# Mutating a helical minibinder against a Paenibacillus cyclophilin-like protein

The target is a cyclophilin-like domain-containing protein from Paenibacillus, and the sequence used may be just one domain of it. Its binding site combines nonpolar and aromatic side chains with acidic residues and flanking loops. All structures here are modelled, and every stated effect on binding comes from computation rather than experiment.

Target sequence: MQITVQSNENTIVFELNNSRAVKDLINQLPIFIEVQNYSDNEKIFYPPQPLDTSDAPEATGSFGSLAYYAPWDDVVMLYGSFRPSPGSGLYELGHAISGSENIRNLTGTIKVSSGQ

Starting binder, 94 residues: MTEAERAELREEIEQYQRSIAWLDEEIEKVRAGSTEPLDGLQLRMVLLAIGLNKEQIMAAVAEAAKGPEARLAVFESQRERAVADLAEREAQLQ

Predicted starting complex, target first:
């Protein structure tokens, strides 16, 4: 199962796992939403509805990971190093299969859509 | 005083301990002259664990991103606060 994240000429494709959180995300797509940049290793957006993380695996912390931070209800796209810690509330949704180098360039309004 | 309340307090203490340990490691890196980019995802998770709200976290992460001197100041201030808060919670468990 795949999603595409687009901002102007920047395109990233993520391969997603089979968790309920992923199903909840897909059911809200397509969306146009503001991407936020708080730091040197992540781009985030807030899906309109929170995701059910009850069966989601803990995040891997790898460059190009797509994750969900349950305490803030945001989807995270990692473009730098991060060391995951157990119980942090950060869950894995998937990973980039193309365009991960473009994550750092996402700005403004992005389109998030399911890819068949 | 319930068992559920005691268990919750122990979990909170563990979160403070892990957060202080992370801050200690990052402080030593900055003092040693590290040029590593700010791990902002970990920082906002650490700050949430030691009781800051979202607005406070956003301000702290932005300040820490300005450069090594600002980063060190943020880390040291938050570490000092977290140590005091940990001690208070440990006293409640006793």

On the target, strands contribute Glu42, Tyr69, Asp74, Leu78 and Leu90, a helix carries Pro71 and Trp72, and loops supply residues 38–41, Tyr46 and residues 81–88. The binder meets them with its second and third helices and the loop preceding the second. All mutations are in the binder, and each mutant is compared with the template, the best design so far.

## Leucine 48 to lysine, isoleucine 57 to threonine, lysine 66 to glutamate

Leu48, in helix 2, lies against target Tyr69 and Pro71. In helix 3, Ile57 touches target Trp72, while Lys66 has no stable partner. The combination is predicted to strengthen binding and becomes the template. Lys48 keeps only Pro71, Thr57 keeps Trp72, and binder Leu41 now reaches target Leu90. These small shifts do not clearly explain the gain.

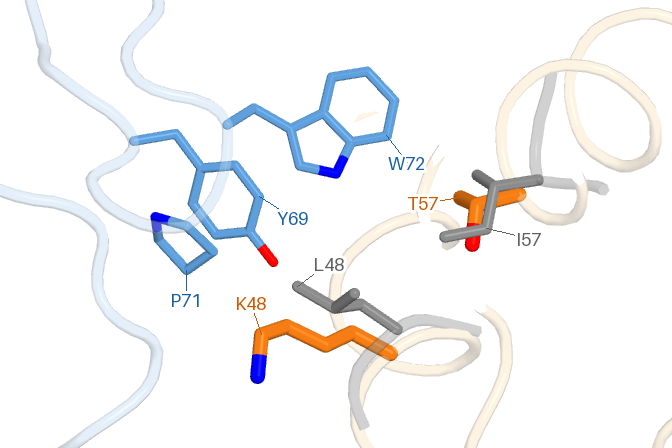
Leucine 48 to lysine and isoleucine 57 to threonine near target Tyr69, Pro71 and Trp72, with old side chains gray, new ones orange and target residues blue. These views use one predicted model apiece and draw its polar contacts as dashes; the discussion ignores those that don't recur across predictions.

## Glutamine 42 to glutamate, arginine 44 to alanine, lysine 54 to alanine

In helix 2, Gln42 touches target Phe82, and Arg44 forms salt bridges with target Glu42 and Asp74. Lys54, in helix 3, hydrogen-bonds to target Tyr46. By the model, this mutant is far less likely to bind, and it cannot be placed reliably. Removing two positive charges and adding a negative one probably suits this acidic surface poorly.

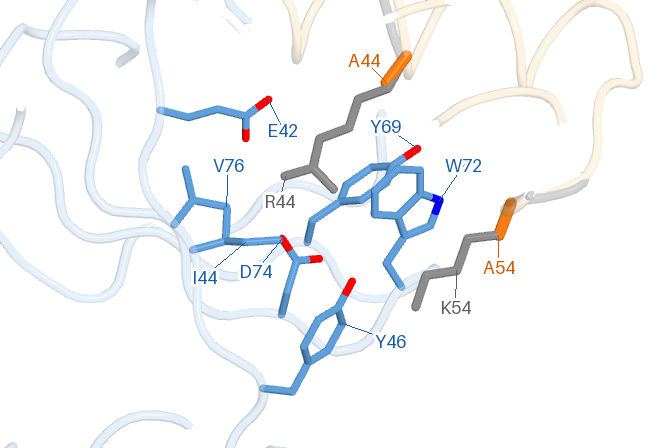
Arginine 44 to alanine and lysine 54 to alanine, overlaid on the template's pose, near target Glu42, Tyr46, Trp72 and Asp74.

## Leucine 41 to arginine

Near the start of helix 2, Leu41 rests on target Glu42, Phe82 and Leu90, with backbone hydrogen bonds to target Asn41 and Glu42. Arginine is predicted to weaken binding greatly. No dependable pose emerges, perhaps because a long, charged side chain fits badly on this largely nonpolar patch.

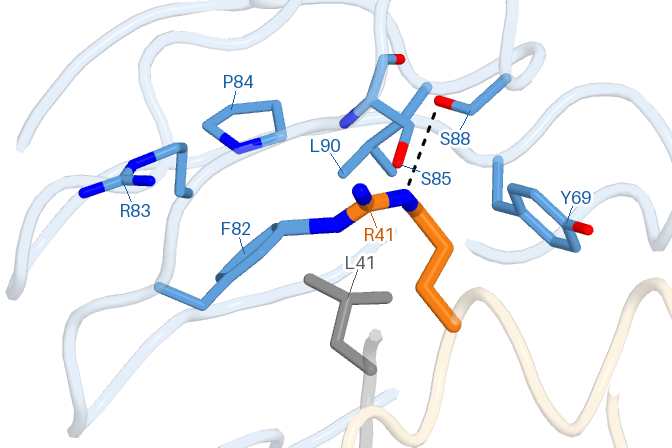
Leucine 41 to arginine, with target Tyr69, Phe82 and Leu90.

## Methionine 45 to isoleucine

One helical turn further along, Met45 sits among target Tyr69, Phe82, Ser88 and Leu90. Isoleucine makes the design more likely to bind, by the model, and is carried forward. It keeps the same partners, although binder Arg71 loses a salt bridge to target Asp40. The contacts reveal no cause, but a less flexible hydrophobic side chain may cost less to immobilize.

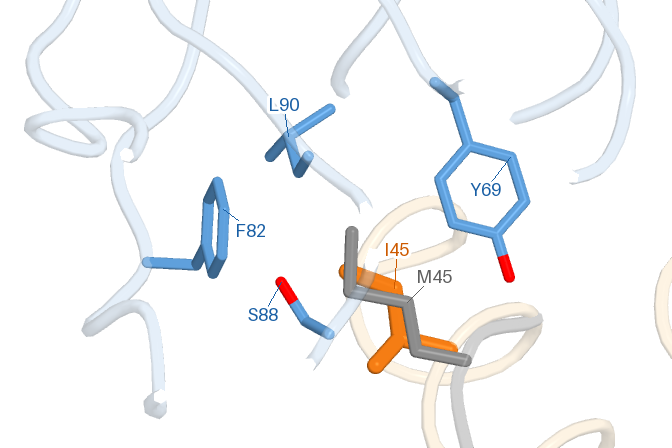
Methionine 45 to isoleucine, among target Tyr69, Phe82, Ser88 and Leu90.

## Leucine 41 to isoleucine

In the current template, Leu41 contacts target Glu42, Leu78, Phe82 and Leu90. Its isomer is predicted to weaken binding sharply. Ile41 trades Leu90 for target Val76 and loses the backbone hydrogen bond to target Asn41, while binder Lys54 loses its bond to target Tyr46. Branching next to the backbone may displace the helix, suggesting that shape matters as well as hydrophobicity.

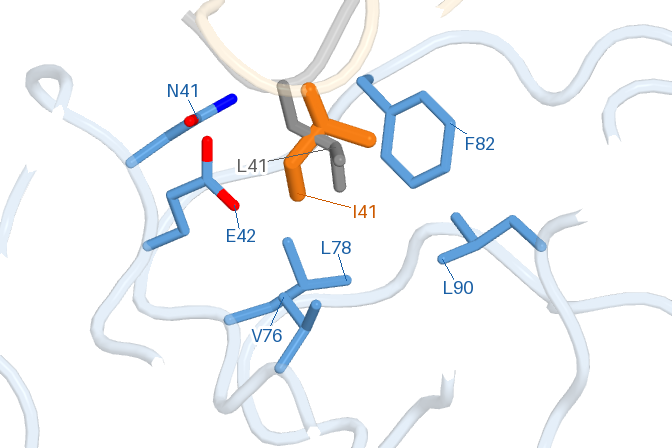
Leucine 41 to isoleucine, with target Asn41, Glu42, Val76, Leu78, Phe82 and Leu90.

## Leucine 38 to threonine, aspartate 39 to leucine, lysine 48 to glutamate

In the binder's loop, Leu38 contacts target Asp40, and Asp39 hydrogen-bonds to target Asn41 and touches Phe82. Lys48 rests on target Pro71. The model finds this mutant less likely to bind. Thr38 only grazes Asp40, Leu39 bonds to Asp40 through its backbone instead, and Glu48 moves to target Tyr69 and Trp72. Disturbed loop hydrogen bonds may outweigh the new contacts.

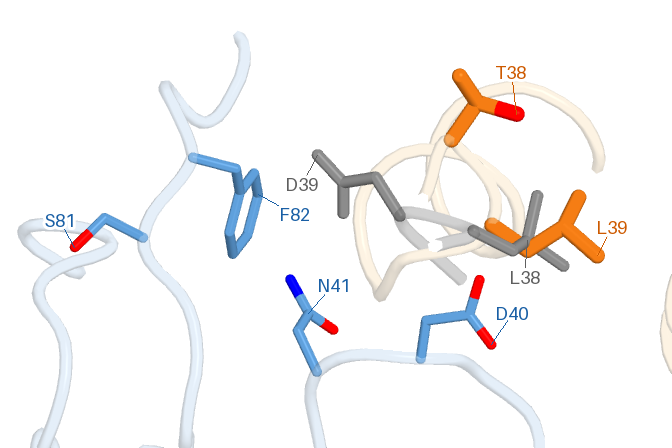
Aspartate 39 to leucine and leucine 38 to threonine, near target Asp40, Asn41 and Phe82.

## Glutamine 42 to glycine, lysine 48 to leucine, threonine 57 to isoleucine

Gln42, Lys48 and Thr57 touch target Phe82, Pro71 and Trp72, respectively. Predicted binding is essentially unchanged, so the template stays. The restored Leu48 and Ile57 keep those partners, Gly42 nearly loses Phe82, and binder Trp22 and Glu25 reach target Arg83. These positions seem tolerant, although opposing effects could cancel.

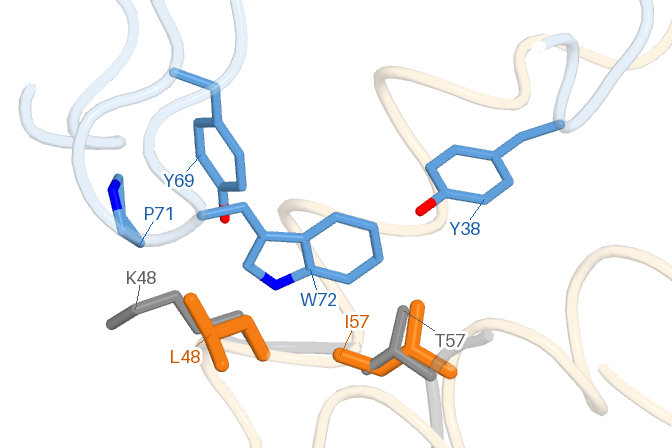
Lysine 48 to leucine and threonine 57 to isoleucine, near target Tyr69, Pro71 and Trp72.

## Aspartate 39 to tyrosine, glycine 40 to glutamine, leucine 41 to valine

Binder Asp39, Gly40 and Leu41 all hydrogen-bond to target Asn41, and Leu41 also covers the nonpolar patch. Together the mutations are predicted to weaken binding severely. Tyr39 spreads over target residues 80–82, Gln40 meets target Tyr38 and Ser39, and Val41 loses target Leu78. All three bonds to Asn41 disappear, a loss the added bulk apparently cannot offset.

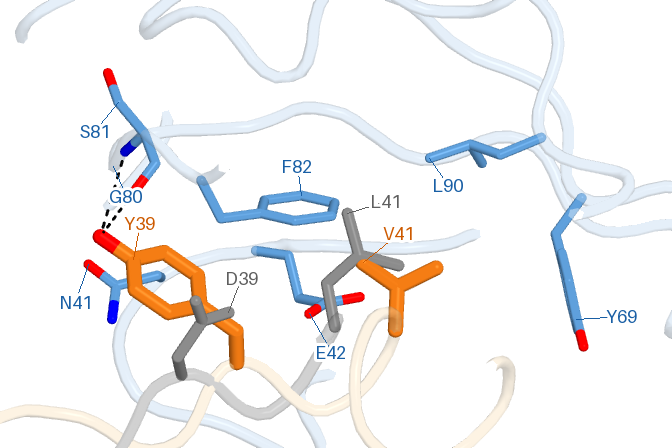
Leucine 41 to valine and aspartate 39 to tyrosine, with target Asn41, Glu42, Ser81, Phe82 and Leu90.

## Leucine 41 to histidine, arginine 44 to alanine, lysine 54 to glutamate

Leu41 occupies the nonpolar patch, Arg44 pairs with target Glu42 and Asp74, and Lys54 bonds to target Tyr46. The mutant is much less likely to bind, by the model. Its pose shifts, with His41 moving toward target Tyr38, Tyr69 and Trp72, Ala44 touching only Trp72, and Glu54 left without a steady partner. Lost hydrophobic packing and lost charge pairing probably both contribute.

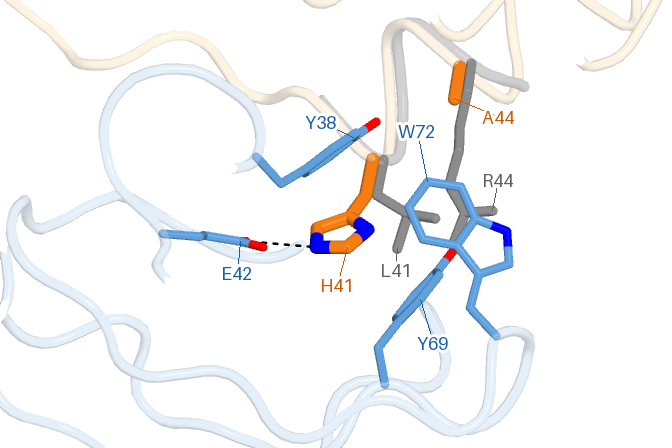
Leucine 41 to histidine and arginine 44 to alanine, with the old binder overlaid on the new pose, near target Tyr38, Glu42, Tyr69 and Trp72.

## Glutamine 17 to arginine

Gln17, in helix 1, makes no lasting contact with the target. The mutation has little predicted effect on binding and is not kept. Arg17 also finds no partner, which likely explains the indifference.

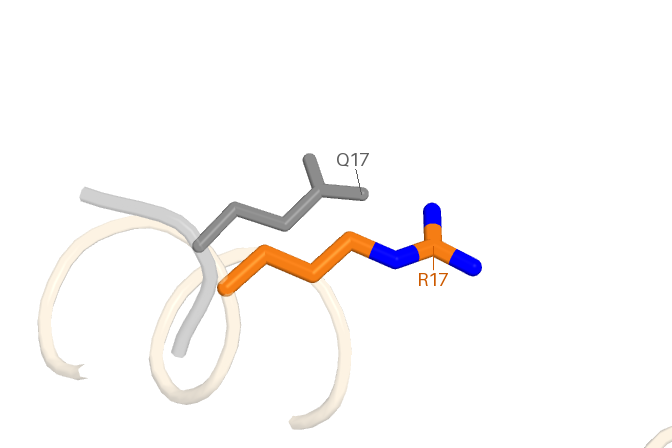
Glutamine 17 to arginine, with no target residue near enough to draw.

## Arginine 10 to glutamate, arginine 44 to alanine, threonine 57 to isoleucine

Arg10, in helix 1, has no stable target contact, Arg44 bridges the two target carboxylates, and Thr57 touches target Trp72. A large weakening of binding is predicted, and the model settles on no trustworthy pose. Losing Arg44 is the likeliest cause, since Arg10 lies outside the interface and Ile57 has been tolerated before.

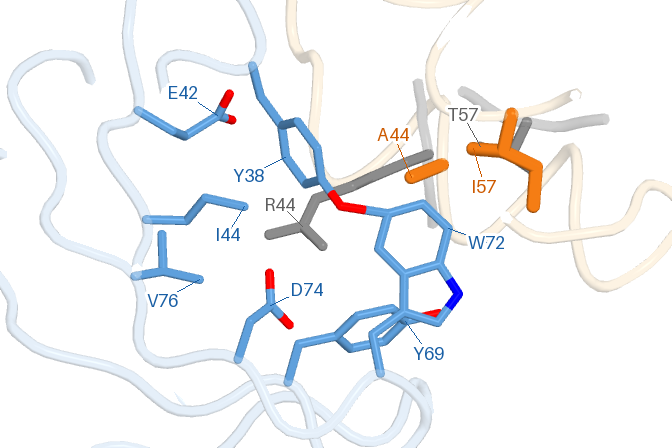
Arginine 44 to alanine and threonine 57 to isoleucine, with target Glu42, Tyr69, Trp72 and Asp74.

## Leucine 41 to methionine, arginine 44 to glycine, threonine 57 to isoleucine

Leu41 contacts target Leu78, Phe82 and Leu90, Arg44 holds its salt bridges, and Thr57 lies against target Trp72. By the model, binding becomes far less likely. Met41 reaches target Tyr69, Phe82 and Leu90 but loses its backbone hydrogen bonds, and Ile57 stays on Trp72. Gly44 cannot form salt bridges and may also loosen the helix.

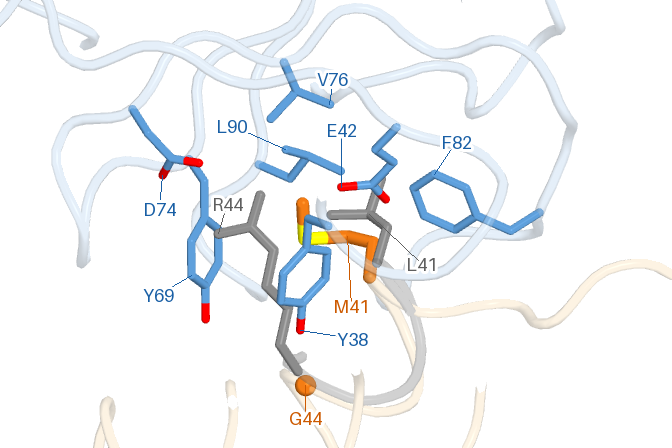
Leucine 41 to methionine and arginine 44 to glycine, with target Glu42, Tyr69, Asp74, Phe82 and Leu90.

## Lysine 48 to arginine

Lys48 leans on target Pro71. The swap is predicted to leave binding about the same, and lysine stays. Arg48 makes the same contact, presumably because either side chain offers a nonpolar stem to the proline ring.

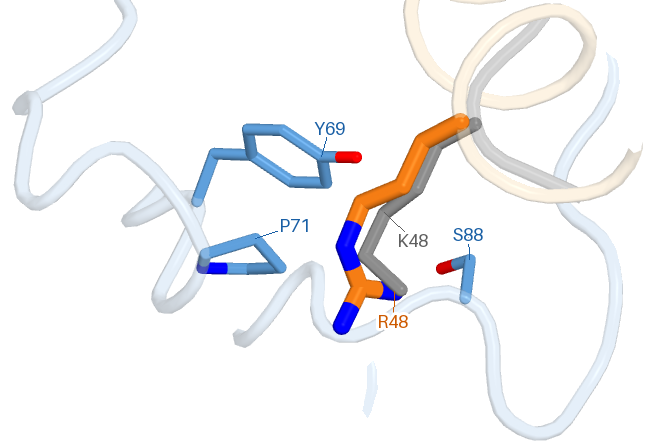
Lysine 48 to arginine, near target Tyr69, Pro71 and Ser88.

## Glycine 40 to lysine

Gly40, at the start of helix 2, makes a backbone hydrogen bond to target Asn41. Lysine is predicted to weaken binding substantially. It touches target Tyr38 and Ser39, but that bond is lost, along with those from binder Leu38 to target Asp40 and binder Asp39 to Asn41. A long side chain here probably prevents close backbone approach, as the earlier glutamine may have done.

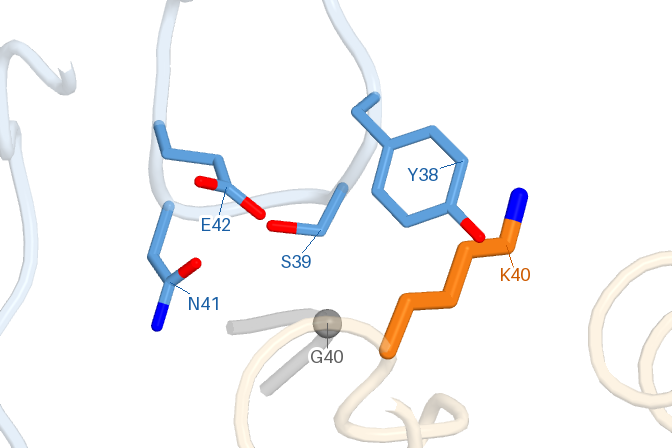
Glycine 40 to lysine, beside target Tyr38, Ser39, Asn41 and Glu42.

## Leucine 38 to phenylalanine, leucine 41 to histidine, threonine 57 to valine

Leu38 contacts target Asp40, Leu41 sits on the nonpolar patch, and Thr57 meets target Trp72. The model rates this mutant far less likely to bind and gives it no reliable placement. The polar ring of His41 is a plausible cause, given the other results at that position, but it is not tested alone.

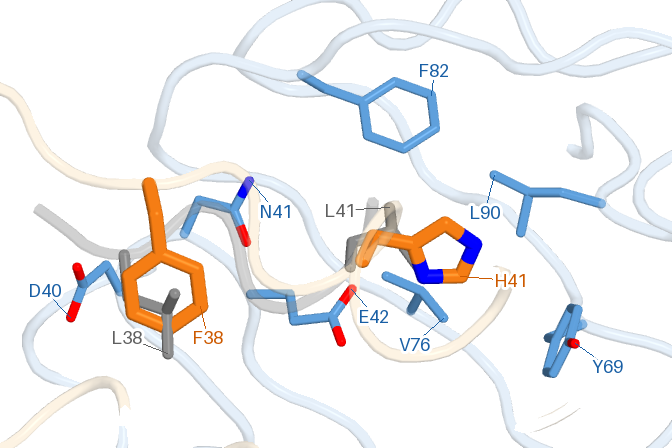
Leucine 41 to histidine and leucine 38 to phenylalanine, with target Asp40, Glu42, Phe82 and Leu90.

## Arginine 18 to phenylalanine, alanine 49 to tyrosine, valine 61 to isoleucine

Arg18, in helix 1, brushes target Ser85 and Pro86. Ala49, in helix 2, has no steady partner, and Val61, in helix 3, touches target Tyr38. The set is predicted to strengthen binding and becomes the template. Phe18 lies against target Arg83 and Ser85, while Tyr49 touches Ser88 and hydrogen-bonds to Ser85 and the Pro86 backbone. Binder Gln42 gains a bond to the Arg83 backbone, and Ile61 only skims Tyr38. Fuller coverage of this target loop likely helps, though the contributions cannot be separated.

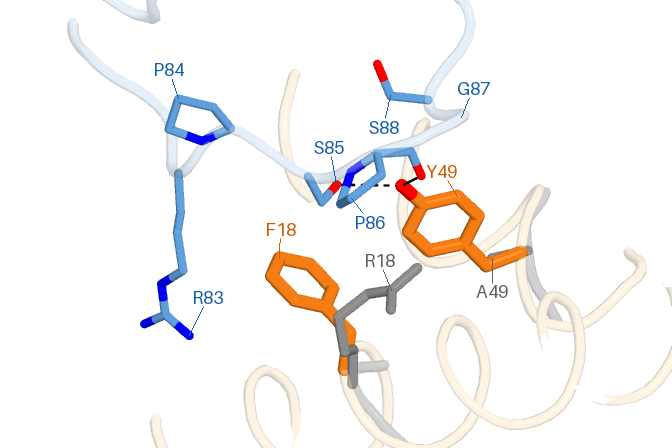
Alanine 49 to tyrosine and arginine 18 to phenylalanine, along the target loop from Arg83 to Ser88.

## Arginine 44 to glutamine

Arg44 pairs with target Glu42 and Asp74 and lies against target Tyr69 and Trp72. This single mutation is predicted to weaken binding greatly. Gln44 keeps both aromatic contacts but loses the salt bridges, and neighboring binder residues Leu41 and Ile45 lose contacts too. Arginine's charge and reach appear to matter, consistent with the alanine and glycine mutants.

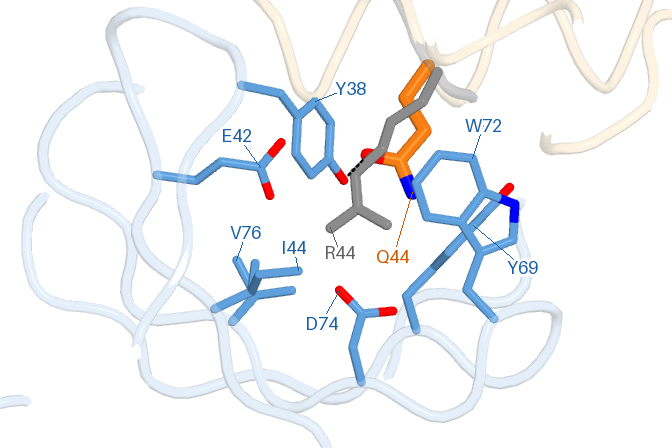
Arginine 44 to glutamine, with target Glu42, Tyr69, Trp72 and Asp74.

## The resulting design and the target's preferences

The best design carries Phe18, Ile45, Lys48, Tyr49, Thr57, Ile61 and Glu66. By the model, it is far more likely to bind than the starting binder, and its interface is predicted with confidence.

Final binder: MTEAERAELREEIEQYQFSIAWLDEEIEKVRAGSTEPLDGLQLRIVLKYIGLNKEQTMAAIAEAAEGPEARLAVFESQRERAVADLAEREAQLQ

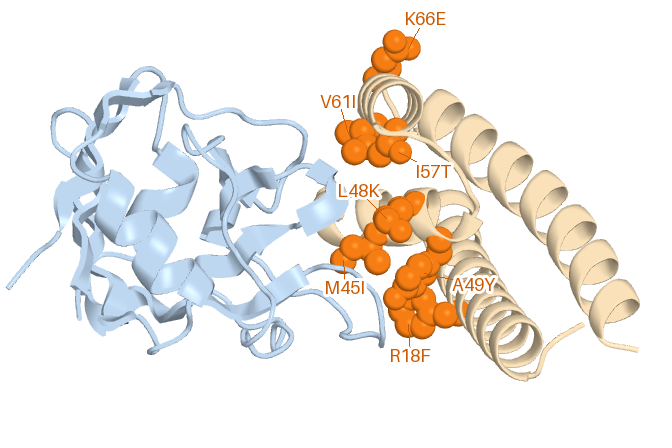
The final complex, with the target pale blue, the binder pale orange and side chains that differ from the start as orange spheres.

The predictions favor an interface centered on the start of binder helix 2. Glycine suits position 40, where the backbone meets target Asn41. Leucine suits position 41, against target Leu78, Phe82 and Leu90, and even isoleucine is a poor substitute. Arginine at 44 pairs with target Glu42 and Asp74, and isoleucine is preferred to methionine at 45, beside target Tyr69 and Phe82.

Around this core, aromatic residues at binder positions 18 and 49 are favored along the target's Arg83–Ser88 loop, with evidence only from a combined mutant. Binder Asp39 and Lys54 supply hydrogen bonds that seem worth keeping, though neither is tested alone, while positions 17, 48 and 57 accept some variation. The predictions argue against bulk at 40, charge or altered branching at 41, and removing the arginine at 44.